Interviewer: What surface does this minibinder cover on its target, the AbiV family abortive infection protein from Peptostreptococcus?

The target sequence is MTDEIIEMARPGGGREPIEGDKRPKEKFLIKTTDEFNRCVDHIYDLLKSGYTLYREGIYSSSNLFSIVAIEEIVKVYNAIFSKDVDSYAGKGMGKRIFGPDYYLWMDDRLTDAVEEEDLKEIFDLYNSGALKDLKNDSLYCERRSDAILLPADHIDDKFARNMLLFAIQAYEDNLAGFSLYAIEISKKTDKLFEEIL

The starting binder is GLRQKLKDLLDRLNSKDIDELQEAQVEAADHVIEIMPEKAIRVAEIEAEVMKMKRGINKGKATPQMMEDFKVIINEFIEIVKEAEGLL

Designer: It covers several helices and adjoining loops, where exposed aromatic and aliphatic side chains lie among acidic ones, mainly using its second and third helices. All structures and outcomes here are computed, not measured.

Interviewer: What does D30E do?

Designer: It is predicted to bind better and becomes the running best. In binder helix 2, Asp30 hydrogen-bonds to target Thr33. Glutamate still touches Thr33 but bonds to the backbone of target Leu180, probably because its extra carbon extends its reach.

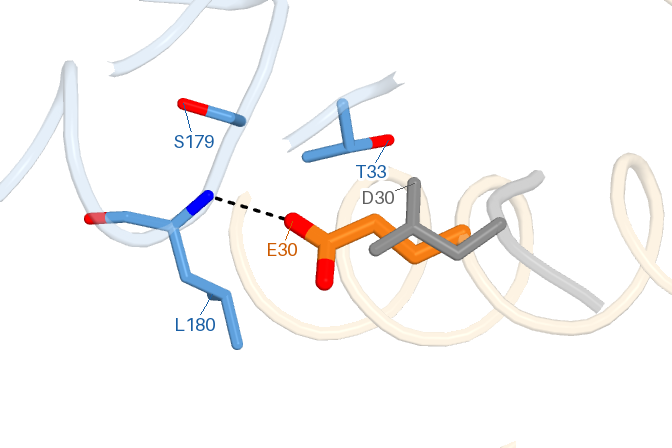
D30E beside target Thr33, Ser179 and Leu180, with the old side chain gray, the new one orange and target residues blue. In every panel, a dashed line is a polar contact in that particular model; the description keeps to bonds found in a majority of the models.

Interviewer: And E30Q at the same position?

Designer: Predicted binding is far worse, so Glu30 stays. Glutamine keeps the contact with target Thr33 but loses the bond to Leu180. The lengths are similar, which suggests that the charged carboxylate matters as well as reach.

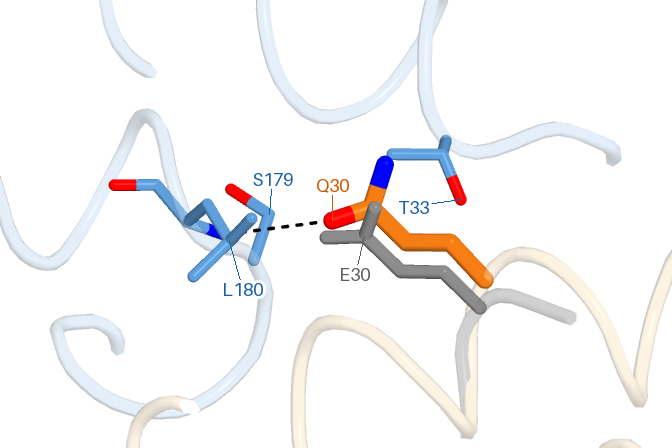
E30Q with target Thr33, Ser179 and Leu180.

Interviewer: How does R55Y fare?

Designer: This candidate is predicted to bind worse. Arg55, in binder helix 3, lies against target Trp105 and Asp173. Tyrosine touches target Asp107 and hydrogen-bonds to Asp173 and the Glu172 backbone, but leaves Trp105. The new bonds apparently don't repay that loss.

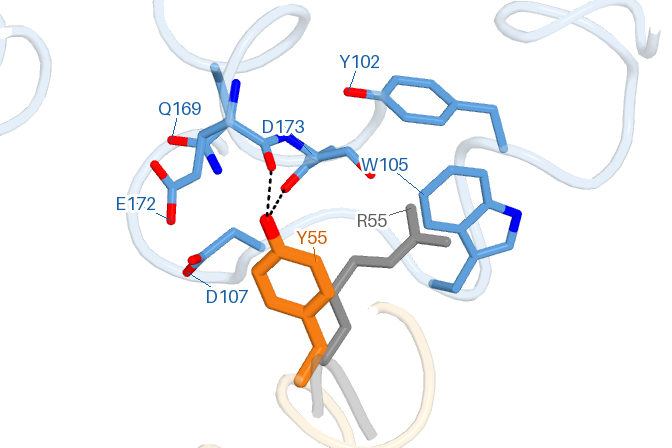
R55Y among target Trp105, Asp107, Glu172 and Asp173.

Interviewer: What about E47N?

Designer: It is predicted to bind better, and joins D30E in the running best. Glu47, in binder helix 3, rests against target Phe178. Asparagine keeps that contact and bonds to the backbone of target Gly177, while binder Ala44 also meets Phe178. An amide can donate a hydrogen bond as well as accept one, which may suit this loop.

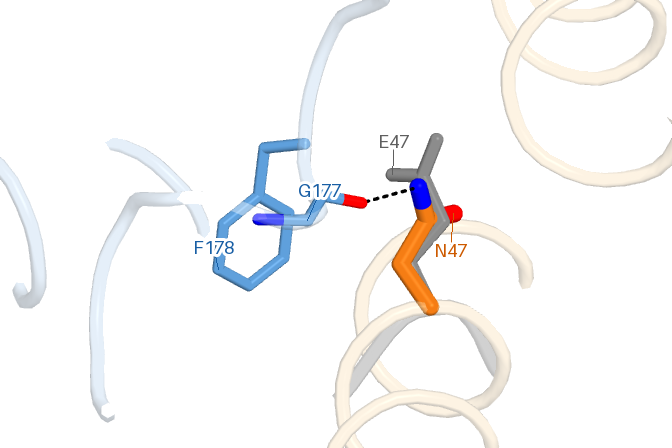
E47N beside target Gly177 and Phe178.

Interviewer: What happens with A44G?

Designer: The model has it binding far worse. Ala44, in binder helix 3, sits against target Phe81 and Phe178, which glycine hardly reaches. Removing the methyl probably leaves a gap, and glycine may also loosen the helix.

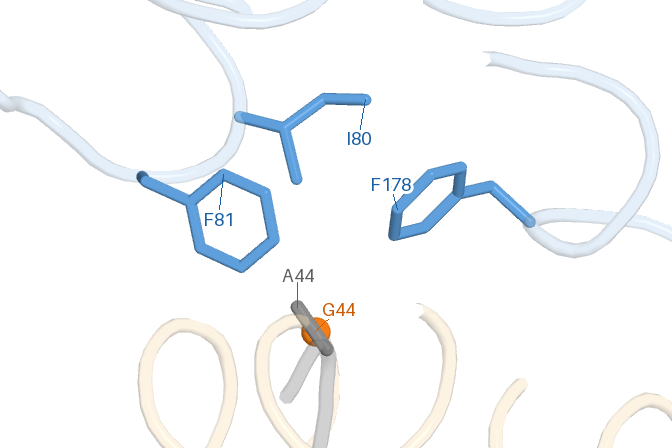
A44G with target Ile80, Phe81 and Phe178.

Interviewer: And E27I, in binder helix 2?

Designer: That is predicted to bind far worse. Both side chains touch target Leu180, and elsewhere binder Met66 loses contact with target Trp105. These contacts don't readily explain so large a drop.

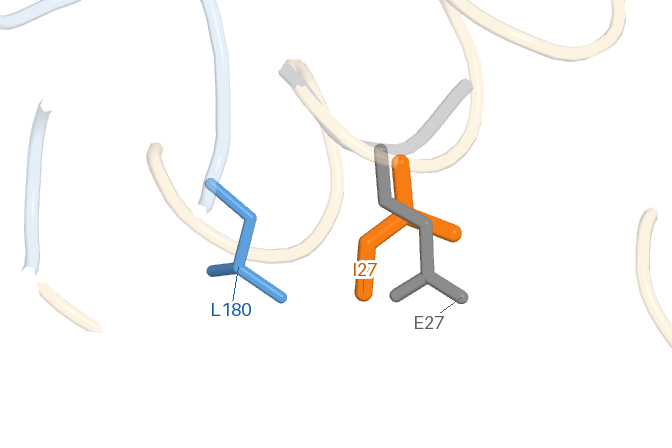
E27I next to target Leu180.

Interviewer: How does K61R compare?

Designer: Predicted binding is about the same, so Lys61 stays. From a binder loop, lysine only grazes target Asp108, whereas arginine hydrogen-bonds to the backbone of target Leu104. Perhaps holding a flexible side chain still costs as much as the bond provides.

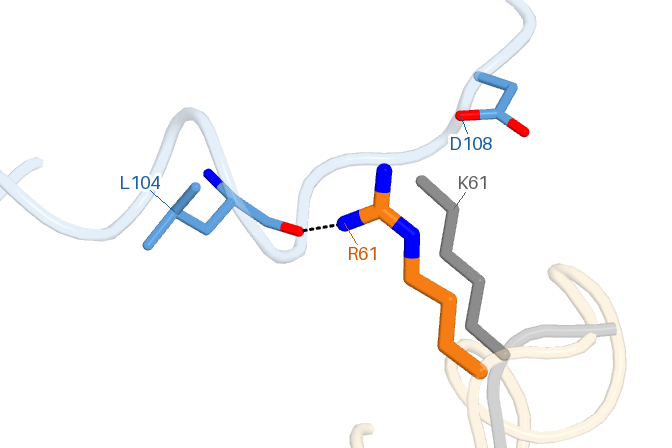
K61R with target Leu104 and Asp108.

Interviewer: What comes of A48Y?

Designer: The candidate is expected to bind worse. Ala48, in binder helix 3, scarcely meets target Phe81 and Phe178. Tyrosine contacts both, plus target Tyr77, and bonds to Asn174, while binder Ile41 meets target Lys83. The added contacts don't explain the result, though fitting in the bulky ring may strain the interface.

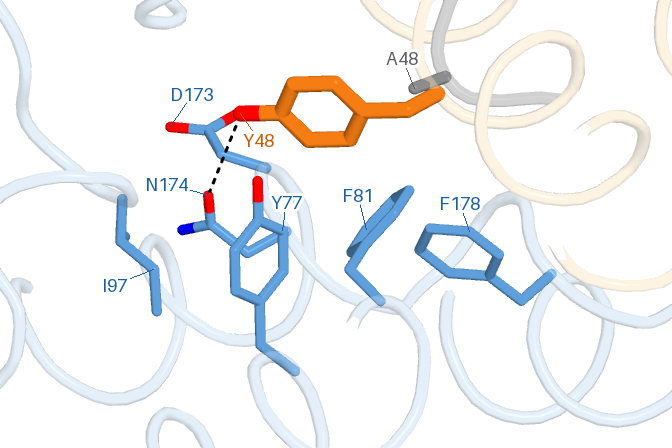
A48Y among target Tyr77, Phe81, Asn174 and Phe178.

Interviewer: What does E30D do with Asn47 in place?

Designer: It is predicted to bind worse. Aspartate bonds to target Thr33 again but gives up Ser179 and the Leu180 backbone. Binder Ala44 and Arg55 also lose their contacts with target Phe178 and Trp105, respectively. This supports the idea that the carboxylate needs the longer stem.

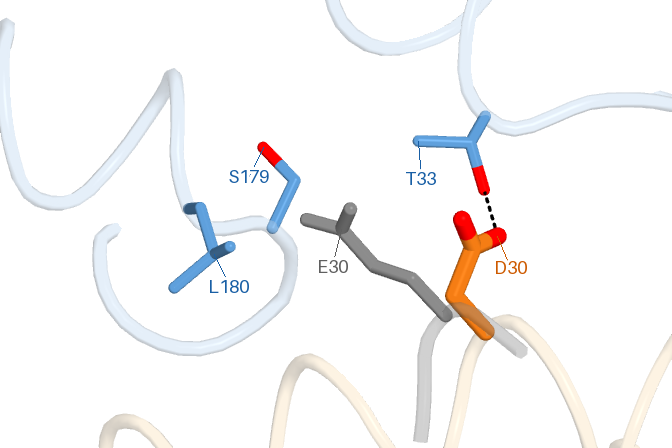
E30D with target Thr33, Ser179 and Leu180.

Interviewer: And Q22F?

Designer: Far worse binding is predicted. Gln22, in binder helix 2, touches target Ile183, and phenylalanine keeps that contact while adding Gly177. The ring might crowd the target loop, but the contacts leave the cause unclear.

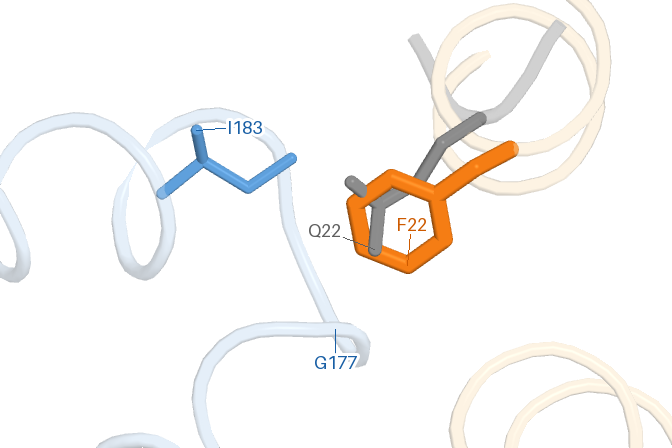
Q22F beside target Gly177 and Ile183.

Interviewer: What about M67I, in binder helix 4?

Designer: It is modelled as binding worse. Neither side chain holds a steady contact with the target, although binder Glu30 gains packing against target Leu180, and binder Lys59 against Trp105. Any effect is probably indirect, perhaps through how branched isoleucine fits within the binder.

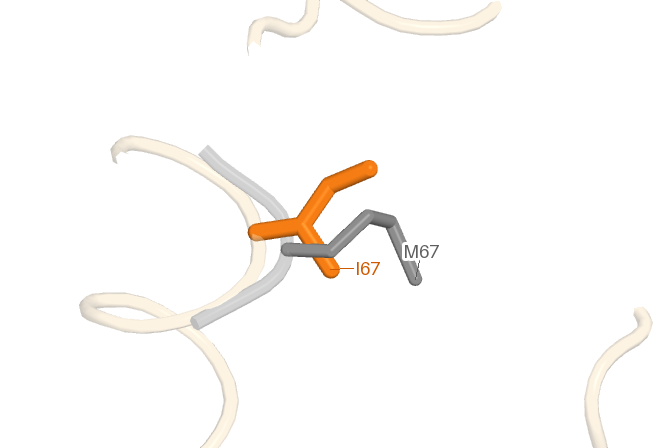
M67I, with no target residue near enough to draw.

Interviewer: And M66Y, next door?

Designer: This is also predicted to bind worse. Binder Met66 leans on target Trp105, while tyrosine finds no lasting partner on the target. Flexible methionine may settle against the tryptophan where a rigid ring cannot.

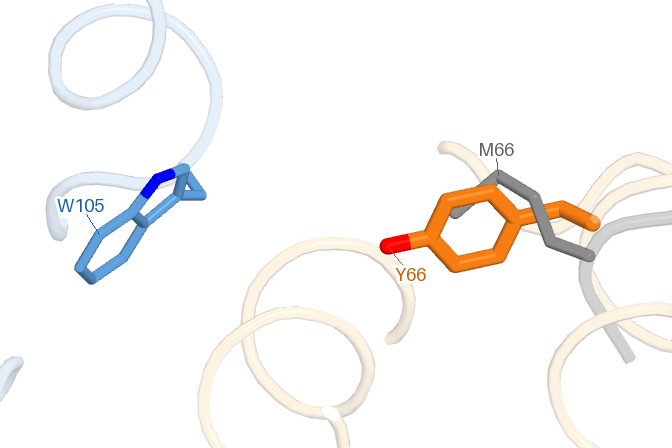
M66Y with target Trp105.

Interviewer: How does V26N turn out?

Designer: The prediction is for far worse binding. Val26, in binder helix 2, nestles among target Gly177, Ser179, Leu180 and Ile183. With asparagine, the binder cannot be placed reliably, so its new contacts are unknown. A polar amide probably suits this largely nonpolar spot poorly.

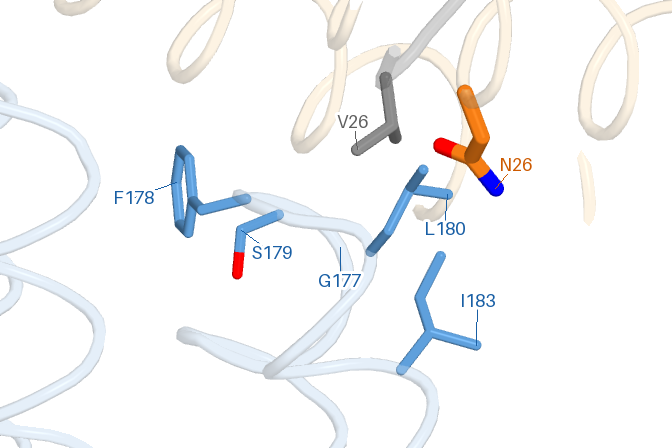
V26N with target Gly177, Ser179, Leu180 and Ile183.

Interviewer: What does N47S do?

Designer: It is predicted to bind worse, so Asn47 stays. Serine still touches target Phe178 but lacks the bond to the Gly177 backbone, probably being too short. Glutamate lacks it too, which points to that bond as asparagine's advantage.

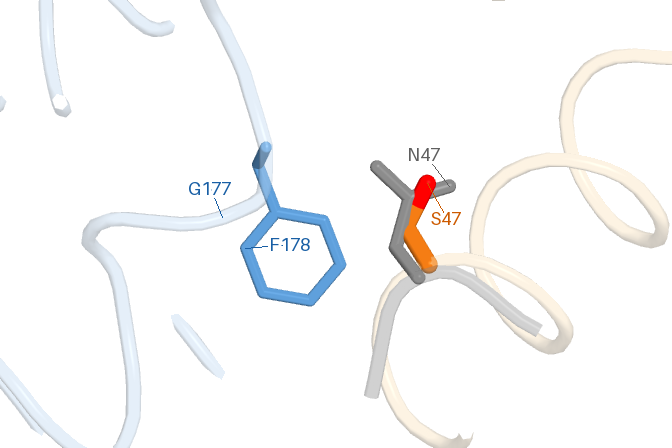
N47S beside target Gly177 and Phe178.

Interviewer: And M51Q?

Designer: Computed binding is worse. Met51, in binder helix 3, lies along target Asn174, Leu175, Gly177 and Phe178. Glutamine exchanges all that for a hydrogen bond to the backbone of target Glu172, seemingly a poor substitute for broad nonpolar packing.

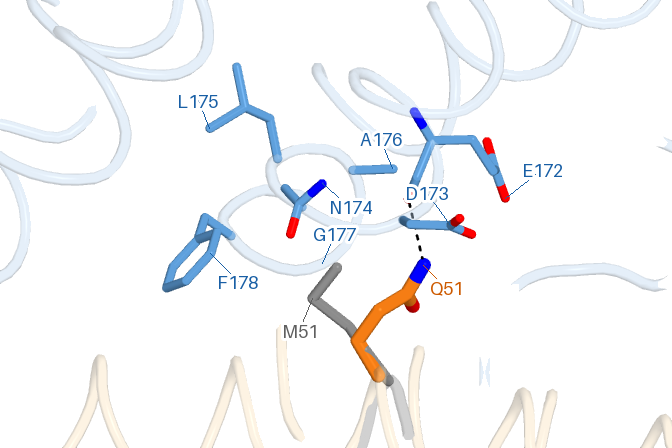
M51Q along the target stretch from Glu172 to Phe178.

Interviewer: How does I41D compare?

Designer: Predicted binding is essentially unchanged, and Ile41 stays. In binder helix 3, isoleucine only brushes target Phe81 and Ser82. Aspartate forms a salt bridge with target Lys83, but binder Arg55 loses its own with target Asp173, and binder Ala44 parts from Phe178. Gain and losses may cancel.

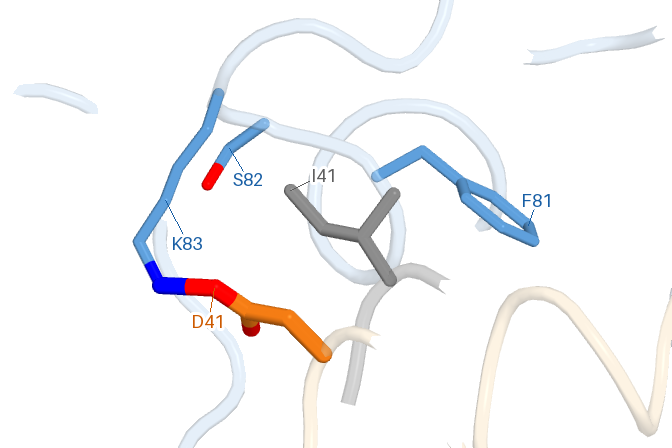
I41D with target Phe81, Ser82 and Lys83.

Interviewer: What about R55N?

Designer: This candidate is predicted to bind better and becomes the running best. Both side chains rest on target Trp105 and bond to its backbone, but asparagine replaces the salt bridge to target Asp173 with a hydrogen bond. Elsewhere, binder Glu30 and Ile41 gain packing against target Leu180 and Lys83, respectively, while binder Met66 leaves Trp105. Unlike tyrosine, asparagine holds both Trp105 and Asp173, and it probably gives up less freedom of motion than arginine in doing so.

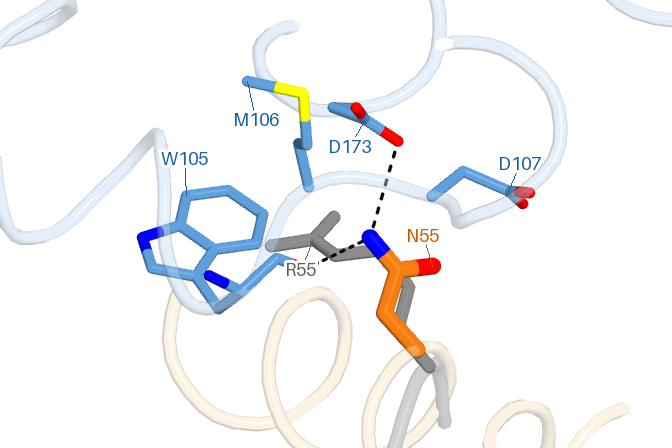
R55N among target Trp105, Met106, Asp107 and Asp173.

Interviewer: Which design is best overall?

Designer: D30E/E47N/R55N, which is predicted to bind far better than the start and has a confidently modelled interface. Its sequence is GLRQKLKDLLDRLNSKDIDELQEAQVEAAEHVIEIMPEKAIRVAEINAEVMKMKNGINKGKATPQMMEDFKVIINEFIEIVKEAEGLL

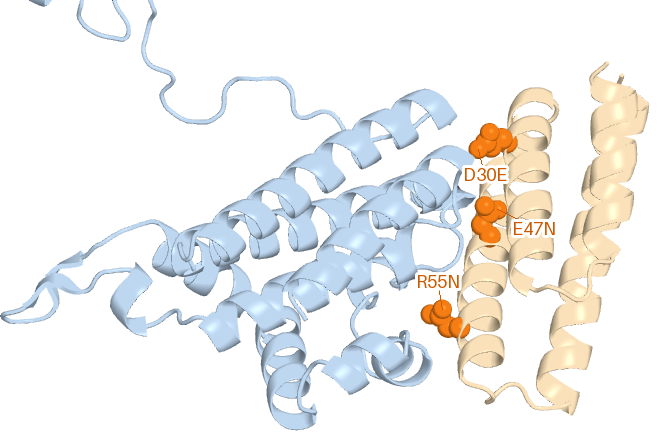
The whole final complex, with the target pale blue, the binder pale orange and the D30E/E47N/R55N side chains as orange spheres.

Interviewer: So what does this target want from a binder?

Designer: The predictions favor nonpolar side chains of modest size at the center: binder Val26 against target Leu180 and Ile183, binder Ala44 against Phe81, and binder Met51 against Phe178. Around them, they favor polar groups that fit the target's backbone, with binder Glu30 bonding to Leu180, Asn47 to Gly177 and Asn55 to Trp105. Binder Lys52 and Lys59 pair with target Asp101 and Asp108, though no candidate tests them.

On the binder, the predictions argue against aromatic rings at 22, 48, 55 and 66, polar amides at 26 and 51, glycine at 44, isoleucine at 27 and 67, and shortening or neutralizing Glu30. Extra contacts alone are a poor guide, since the favored edits all keep their existing target partners and adjust how they bond.